Scientist: The target is a PIG-L family deacetylase from a Candidatus Woesearchaeota archaeon, possibly just one domain of it.

Target sequence: MILVLVAHPDDEILGCGGTIAKYAQDGEEVISIIFSDGDPVHKSKDFTIKRRKESIAAGKKLGISDTVFLGLPDKPFIPLLKDKHILKRINNILNKLAPKVIFTHMPDDPHPMHANISKLVNELTKDRDIEVYTFAITSPLKVKQRDMPRLYIDISDTFDEKKAALKEFKSQEFWLMYYKNITFMMNKIAGLKSHHKYAEVFYKW

Starting minibinder: MEYEIDAVLRDEKGKELDRERLIVSPDENYVTFRLPVKGQPPLIIRIAVLFAKSDRDVLEFPDPKGEVLFLHISPRRV

The predicted pose of the binder on its target:
């Protein structure tokens, strides 16, 4: 089974939406864990509920088996490794699900919450027989990880599903108009580099 | 029940540099490649078997000389 750990609703689609759809269609169980409540300005509980519904609807389009919402405050500098409740909850999830593969944020992601989740995943998986693959969202041109292997996953057959899933995030339409175009351009560039129409790029730890 | 996996190492221009054929049990979760690098210890990389079952997935390795090496992985069912 595949586990996806991300900060915000939509990160799982932007980072690995084509890959999720590809392996879900091959019969792999995919579970997504969303850490934040998605409400950085503390608008309302209704806003959090709306974002959760959007993530669930997007996940269904990709074949995500289940989505878990941790409900953490959307704050950039939460010390996740000092939070005993989060450590216990993630360890229990890892013990119960025993994932073969984890997708998560790159450790040098300029968004502090993305980097903190990456650090947490690294700490909790280093003594487990689990392969971790990382992706970039906020800095797709960041190349400081160039001495690490890159995995290009061909998403040519699932790129349309990725696009359709992103349309489910109506509350994020303004932000996604900007970020989705950058992401789609990078999927095309990665495709050309790997001799495919579209690809998603991951860095293996 | 076993899979044969062809791994072909290519340079940026598509020239084949090396190839390896591995037999992987369907019970295994990971496959390990050992790639020769001239004048250095072999590059060892482990990936999930589910990625090695796709005939379109590609691994890119940085070359210390600034070039890029590609490992093309193709499954064969026996």
């Amino acid at each position: 089974m595949i586990l996806v750990l991300v900060a915000h609703p939509d990160d799982e689609i932007l980072g690995c939406g084509g890959t999720i759809a590809k392996y879900a269609q091959d019969g792999e169980e995919v579970i997504s864990i969303i850490f934040s409540d998605g409400d950085p300005v503390h608008k309302s509980k209704d806003f959090t509920i709306k974002r959760r519904k959007e993530s669930i609807a997007a996940g269904k389009k990709l074949g995500i088996s289940d989505t878990v919402f941790l409900g953490l405050p959307d704050k950039p500098f939460i010390p996740l490794l000092k939070d005993k409740h989060i450590l216990k909850r993630i360890n229990n999830i890892l013990n119960k699900l025993a994932p073969k593969v984890i997708f998560t944020h790159m450790p040098d992601d300029p968004h502090p919450m993305h980097a903190n989740i990456s650090k947490l995943v690294n700490e909790l998986t280093k003594d487990r027989d689990i392969e971790v693959y990382t992706f970039a969202i906020t800095s797709p041109l960041k190349v400081k990880q160039r001495d690490m292997p890159r995995l290009y996953i061909d998403i040519s057959d699932t790129f349309d599903e990725k696009k359709a899933a992103l349309k489910e995030f109506k509350s994020q339409e303004f932000w996604l108009m900007y970020y989705k175009n950058i992401t789609f351009m990078m999927n095309k560039i990665a495709g050309l580099k790997s001799h495919h129409k579209y690809a998603e790029v991951f860095y293996k730890w | 029940m076993e899979y044969e996996i062809d791994a072909v190492l290519r340079d940026e221009k598509g020239k084949e540099l090396d190839r390896e054929r591995l037999i992987v049990s369907p019970d295994e979760n990971y496959v390990t490649f050992r790639l020769p690098v001239k004048g250095q210890p072999p590059l060892i990389i482990r990936i999930a078997v589910l990625f090695a079952k796709s005939d379109r997935d590609v691994l890119e390795f940085p070359d210390p000389k600034g070039e890029v090496l590609f490992l093309h992985i193709s499954p064969r069912r026996v």

Colleague: Every structure and binding outcome here is a computed prediction, and nothing has been measured.

Scientist: What happens if the binder's Leu50 and Leu59 both go to Ala?

Colleague: That candidate scores below the starting design. Leu50, in the binder's helix, rests against the target's Ile2, Tyr23 and Glu28, while Leu59, on a strand, meets the target's Leu151. Alanine probably leaves hydrophobic space unfilled, but the mutant has no reliable pose, and the two effects can't be separated.

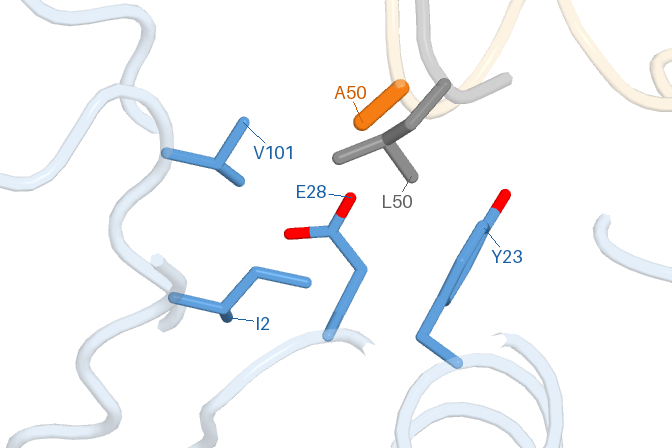
Leu50 to Ala near the target's Ile2, Tyr23, Glu28 and Val101, with the old side chain gray, the new one orange and target residues blue. The close-ups each come from a single predicted structure, whose polar contacts are dashed; the text goes by what most predictions agree on, which may be fewer bonds.

Scientist: How about Ile47 to Lys with Glu60 to Gly?

Colleague: It scores far below the start, and its placement is uncertain. Ile47 only grazes the target, but Glu60 pairs its backbone with the target's Arg150, forms a salt bridge to that arginine and hydrogen-bonds to Tyr152. Glycine has no side chain and tends to loosen strands, though the lysine may also contribute.

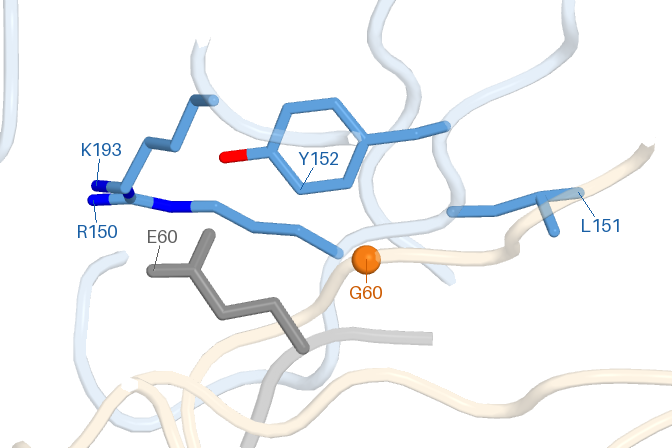
Glu60 to Gly, overlaid on the earlier pose, with the target's Arg150, Leu151, Tyr152 and Lys193.

Scientist: And Leu50 to Phe alone?

Colleague: Phenylalanine scores below leucine. No dependable pose shows why, but a rigid ring may fit poorly against the target's Ile2 and Tyr23, despite being hydrophobic.

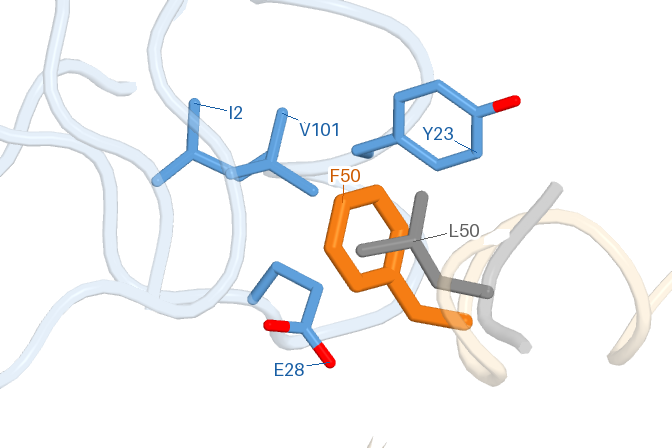
Leu50 to Phe beside the target's Ile2, Tyr23, Glu28 and Val101.

Scientist: What about Phe51 to Tyr and Leu59 to Gln?

Colleague: Together they score far below the start. The binder's Phe51 occupies a hydrophobic patch formed by the target's Tyr23, Val101, Phe103, Tyr133, Leu151 and Ile153, and Leu59 shares that Leu151. Both mutations bring polar groups that could be costly to bury, although the new arrangement is unresolved.

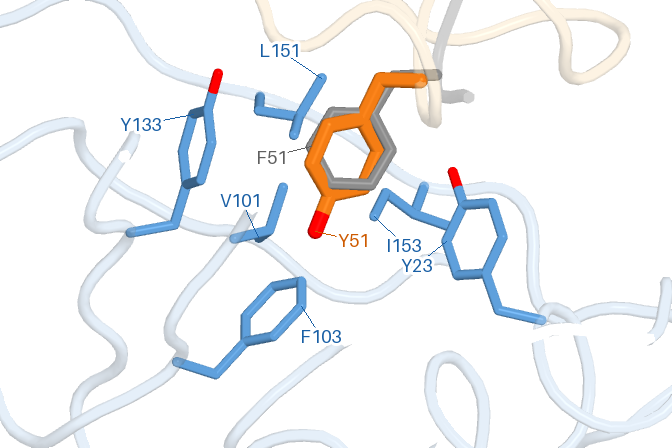
Phe51 to Tyr among the target's Tyr23, Val101, Phe103, Tyr133, Leu151 and Ile153.

Scientist: Suppose Tyr30 goes to Leu.

Colleague: The candidate scores below the start, without a trustworthy pose. From its strand, Tyr30 lies against the target's Asp129 and Glu131 and hydrogen-bonds to the backbone of Lys100 and Asp129. Leucine gives up both the flat ring and the hydroxyl, so either loss could matter.

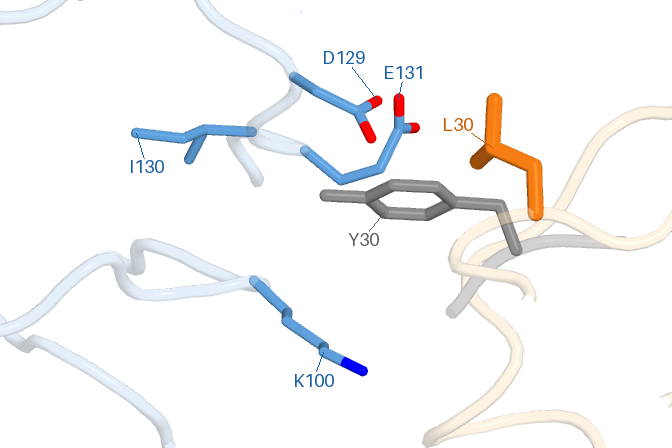
Tyr30 to Leu with the target's Lys100, Asp129, Ile130 and Glu131.

Scientist: What do Ile47 to Ser and Ser54 to Gln do?

Colleague: This pair scores below the start, and its position on the target is unclear. Ser54, in the binder's helix, hydrogen-bonds to the target's Lys22, and a longer side chain may not suit that spacing. Serine at 47 could also make its strand less stable.

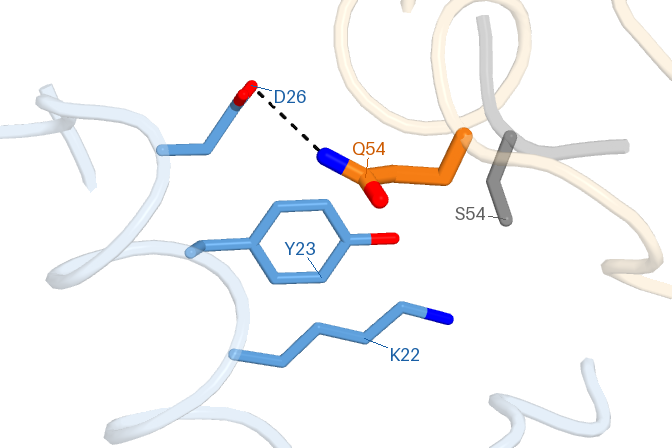
Ser54 to Gln near the target's Lys22, Tyr23 and Asp26.

Scientist: How does Asn29 to Asp fare with Phe51 to Met?

Colleague: It scores above the start and becomes the current lead. The binder's loop residue 29 trades a hydrogen bond to the target's Lys100 for a salt bridge. Met51 keeps the target's Tyr23, Val101 and Tyr133 but covers less of the patch, and Ala48 loses a backbone hydrogen bond to Tyr133. The charge pair or methionine's flexibility might outweigh those losses, but neither mutation is tested alone.

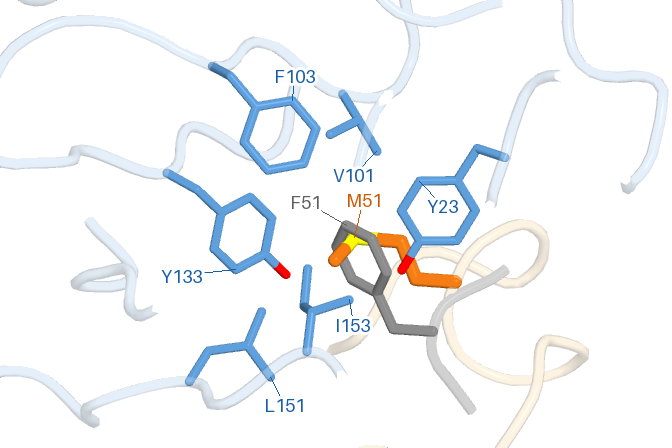
Phe51 to Met among the target's Tyr23, Val101, Phe103, Tyr133, Leu151 and Ile153.

Scientist: From there, what about Ile45 to Val and Glu60 to Asp?

Colleague: The result scores below the current lead, with no clear pose. Each side chain keeps its character but loses a carbon. Valine may fall short of the target's Lys204, and aspartate may struggle to reach its Arg150 and Tyr152.

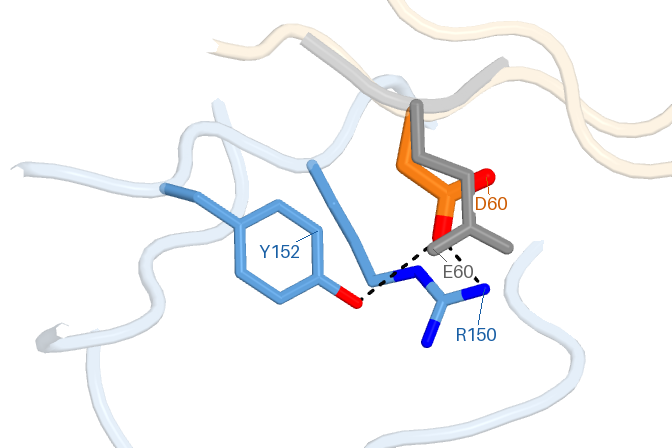
Glu60 to Asp beside the target's Arg150 and Tyr152.

Scientist: And Asp57 to Val?

Colleague: That scores far above the current lead and takes its place. Asp57 has a salt bridge to the target's Lys22 and touches Ile153, whereas valine settles against Leu151. Nearby, the binder's Leu50 regains the target's Tyr23, Met51 reaches Ile153 and Arg56 hydrogen-bonds to His196. A nonpolar, strand-favoring residue seems to suit the edge of this hydrophobic patch, even at the cost of a salt bridge.

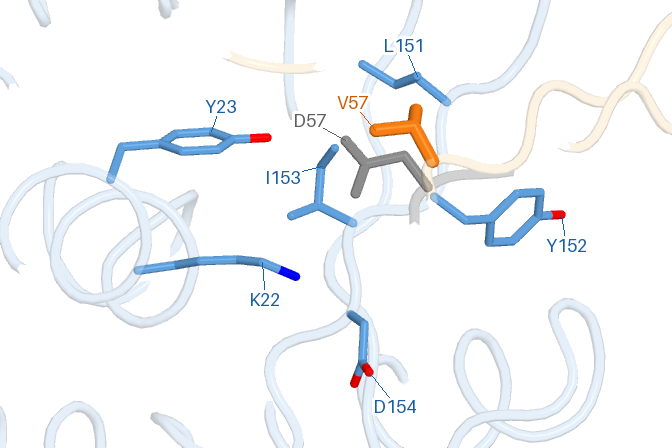
Asp57 to Val with the target's Lys22, Tyr23 and Leu151 through Asp154.

Scientist: What if Tyr30 goes to Phe and Ala48 to Pro?

Colleague: This candidate scores above the current lead, so both mutations carry forward. Phe30 lacks tyrosine's hydrogen bonds but still lies against the target's Lys100, Asp129 and Glu131. Given the leucine result, the ring may matter more than the hydroxyl. Pro48 fits against the target's Val101, Glu131 and Tyr133, which alanine only brushes. Either mutation could account for the gain.

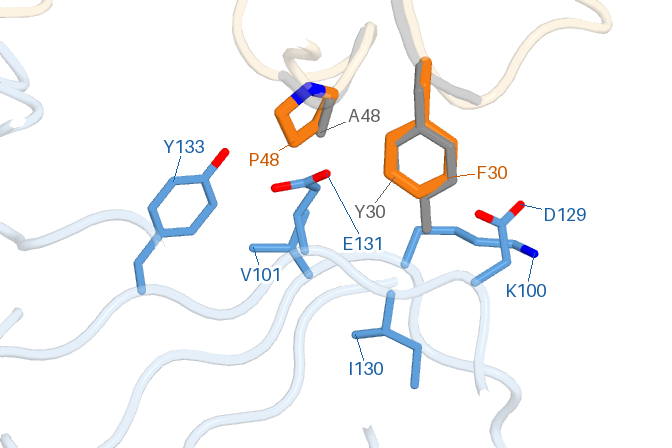
Tyr30 to Phe and Ala48 to Pro with the target's Lys100, Val101, Asp129, Ile130, Glu131 and Tyr133.

Scientist: What does Ser54 to Gln do by itself?

Colleague: Glutamine scores below the current lead. In this design, Ser54 touches the target's Tyr23 and hydrogen-bonds to its Asp26. Gln54 touches both but loses the bond, suggesting that a short hydroxyl side chain fits better.

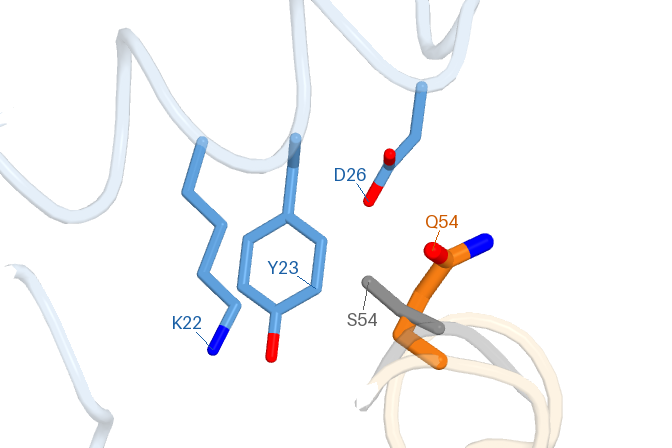
Ser54 to Gln beside the target's Lys22, Tyr23 and Asp26.

Scientist: And Arg21 to Ile together with Ser54 to Gln?

Colleague: That combination scores below the current lead too. Neither residue at binder position 21 makes lasting contact with the target. Gln54 again lacks the bond to the target's Asp26, while the binder's Leu50 slips off Tyr23 and Met51 off Leu151. The glutamine alone may be enough to explain the drop.

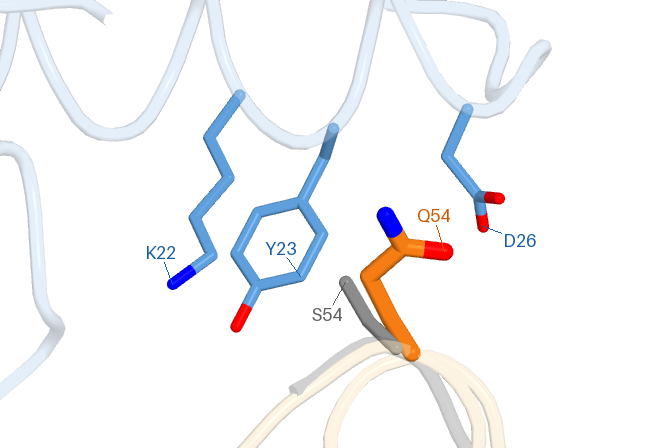
Ser54 to Gln, from the double mutant, with the target's Lys22, Tyr23 and Asp26.

Scientist: How about Leu50 to Ser with Phe70 to Lys?

Colleague: It scores far below the current lead. Ser50 keeps only the target's Glu28, losing Ile2, Tyr23 and Val101. Lys70 gains a hydrogen bond to the backbone of the target's Lys193, which phenylalanine hardly reaches. The lost hydrophobic contact is a likely cost, though removing Phe70 could also unsettle the binder's fold.

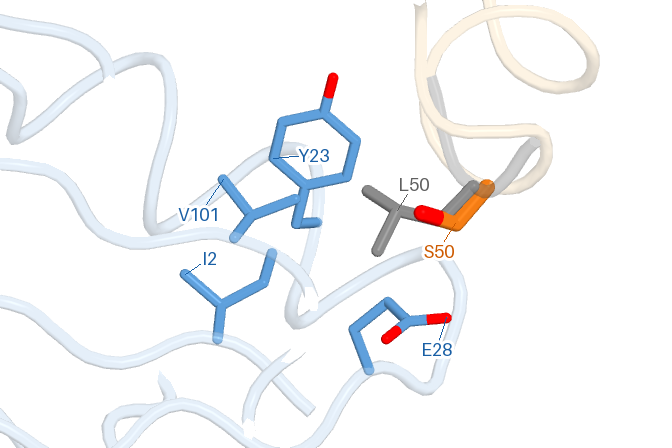
Leu50 to Ser near the target's Ile2, Tyr23, Glu28 and Val101.

Scientist: What comes of Ser25 to Asp and Leu43 to Tyr?

Colleague: The pair scores far below the current lead, which their own contacts don't explain. Neither original residue steadily touches the target, and Tyr43 merely skims its Pro149. The effect may be indirect: the binder's Asp55 loses a salt bridge to the target's Lys22, and Arg56 loses hydrogen bonds to the backbone of Ser194 and His195.

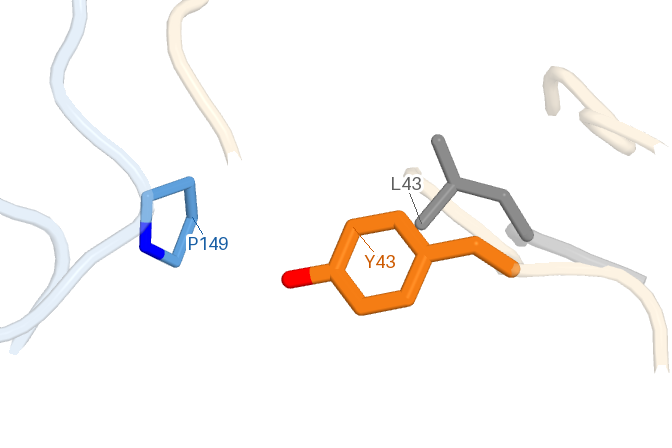
Leu43 to Tyr near the target's Pro149.

Scientist: And Ile47 to Leu with Asp63 to Ser?

Colleague: This one scores below the current lead, for no obvious local reason. Residue 47 stays marginal to the interface, and residue 63 makes no stable contact. Elsewhere, the binder's Arg46 loses its backbone hydrogen bond to the target's Lys204, and Arg56 lets go of Ser194 and His195.

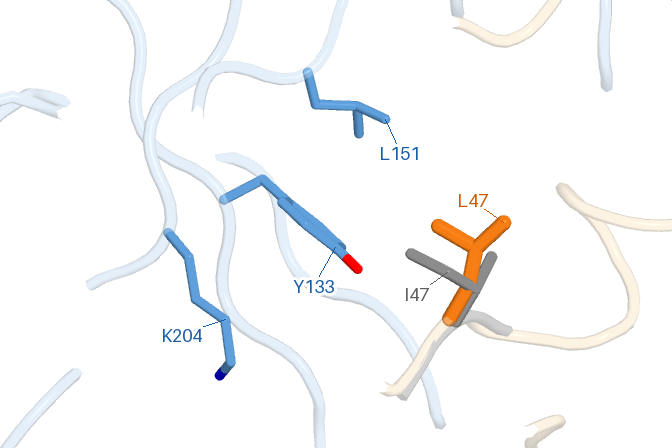
Ile47 to Leu with the target's Tyr133, Leu151 and Lys204.

Scientist: What about Asp55 to Pro?

Colleague: Proline scores below the current lead. Asp55, in a binder loop, forms a salt bridge with the target's Lys22 but also sits near its negatively charged Asp154. Proline removes both the repulsion and the bridge, leaving a backbone hydrogen bond to Lys22. Its rigidity may also shift the adjoining helix, since Leu50 loses the target's Tyr23 and Met51 loses Leu151.

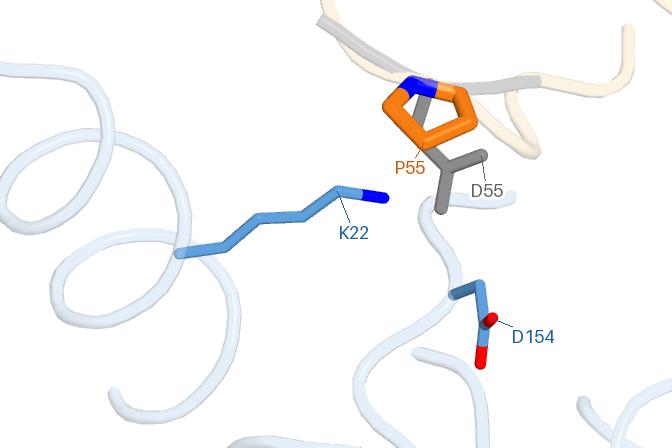
Asp55 to Pro with the target's Lys22 and Asp154.

Scientist: And Lys53 to Glu?

Colleague: The candidate scores far below the current lead. Lys53, in the binder's helix, only lightly touches the target's Glu28, and glutamate makes no steady contact. Reversing the charge near an acidic residue may push the helix away, consistent with Leu50 losing the target's Tyr23 and Met51 losing Phe103.

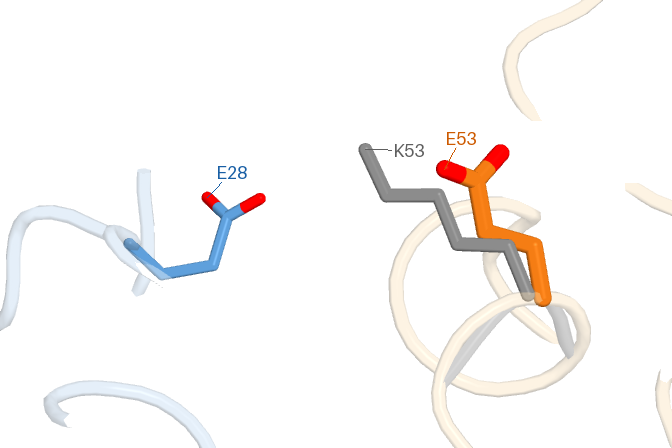
Lys53 to Glu near the target's Glu28.

Scientist: Which design comes out best overall?

Colleague: The one carrying Asn29 to Asp, Tyr30 to Phe, Ala48 to Pro, Phe51 to Met and Asp57 to Val. It scores far above the start, and its interface is confidently predicted.

Final sequence: MEYEIDAVLRDEKGKELDRERLIVSPDEDFVTFRLPVKGQPPLIIRIPVLMAKSDRVVLEFPDPKGEVLFLHISPRRV

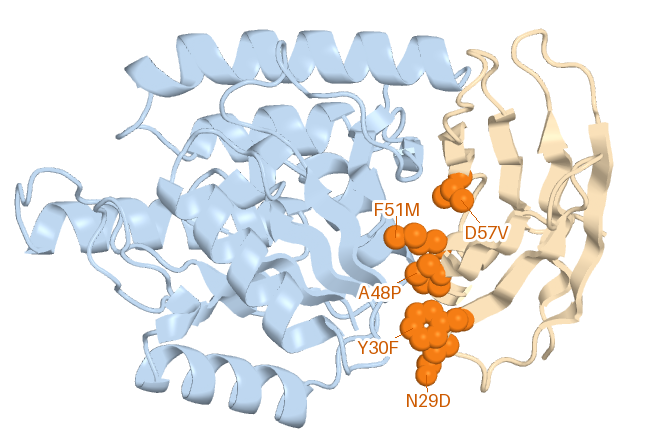
The final complex, with the target pale blue, the binder pale orange and side chains that differ from the start as orange spheres.

Scientist: So what does this target want from a binder?

Colleague: The predictions favor nonpolar side chains on the target's patch around Tyr23, Val101, Tyr133 and Leu151. In the best design, the binder supplies Pro48, Leu50, Met51, Val57 and Leu59, with valine at 57 the clearest single gain. Beside them, a binder strand pairs with the target's backbone through Val58 and Glu60, whose long acidic side chain reaches the target's Arg150 and Tyr152.

Around that core, they favor an aromatic ring at binder position 30, a small hydrogen-bonding serine at 54 and complementary charges. The binder's Asp29 meets the target's Lys100, Arg46 meets Asp129 and Glu131, Asp55 meets Lys22, and Lys53 sits near Glu28.

They disfavor Phe at 50, Leu at 30, Glu at 53, Gln at 54 and Pro at 55. Shrinking residue 50 or 60, or adding polar groups at 51 and 59, also looks unfavorable, though that evidence comes only from paired mutations.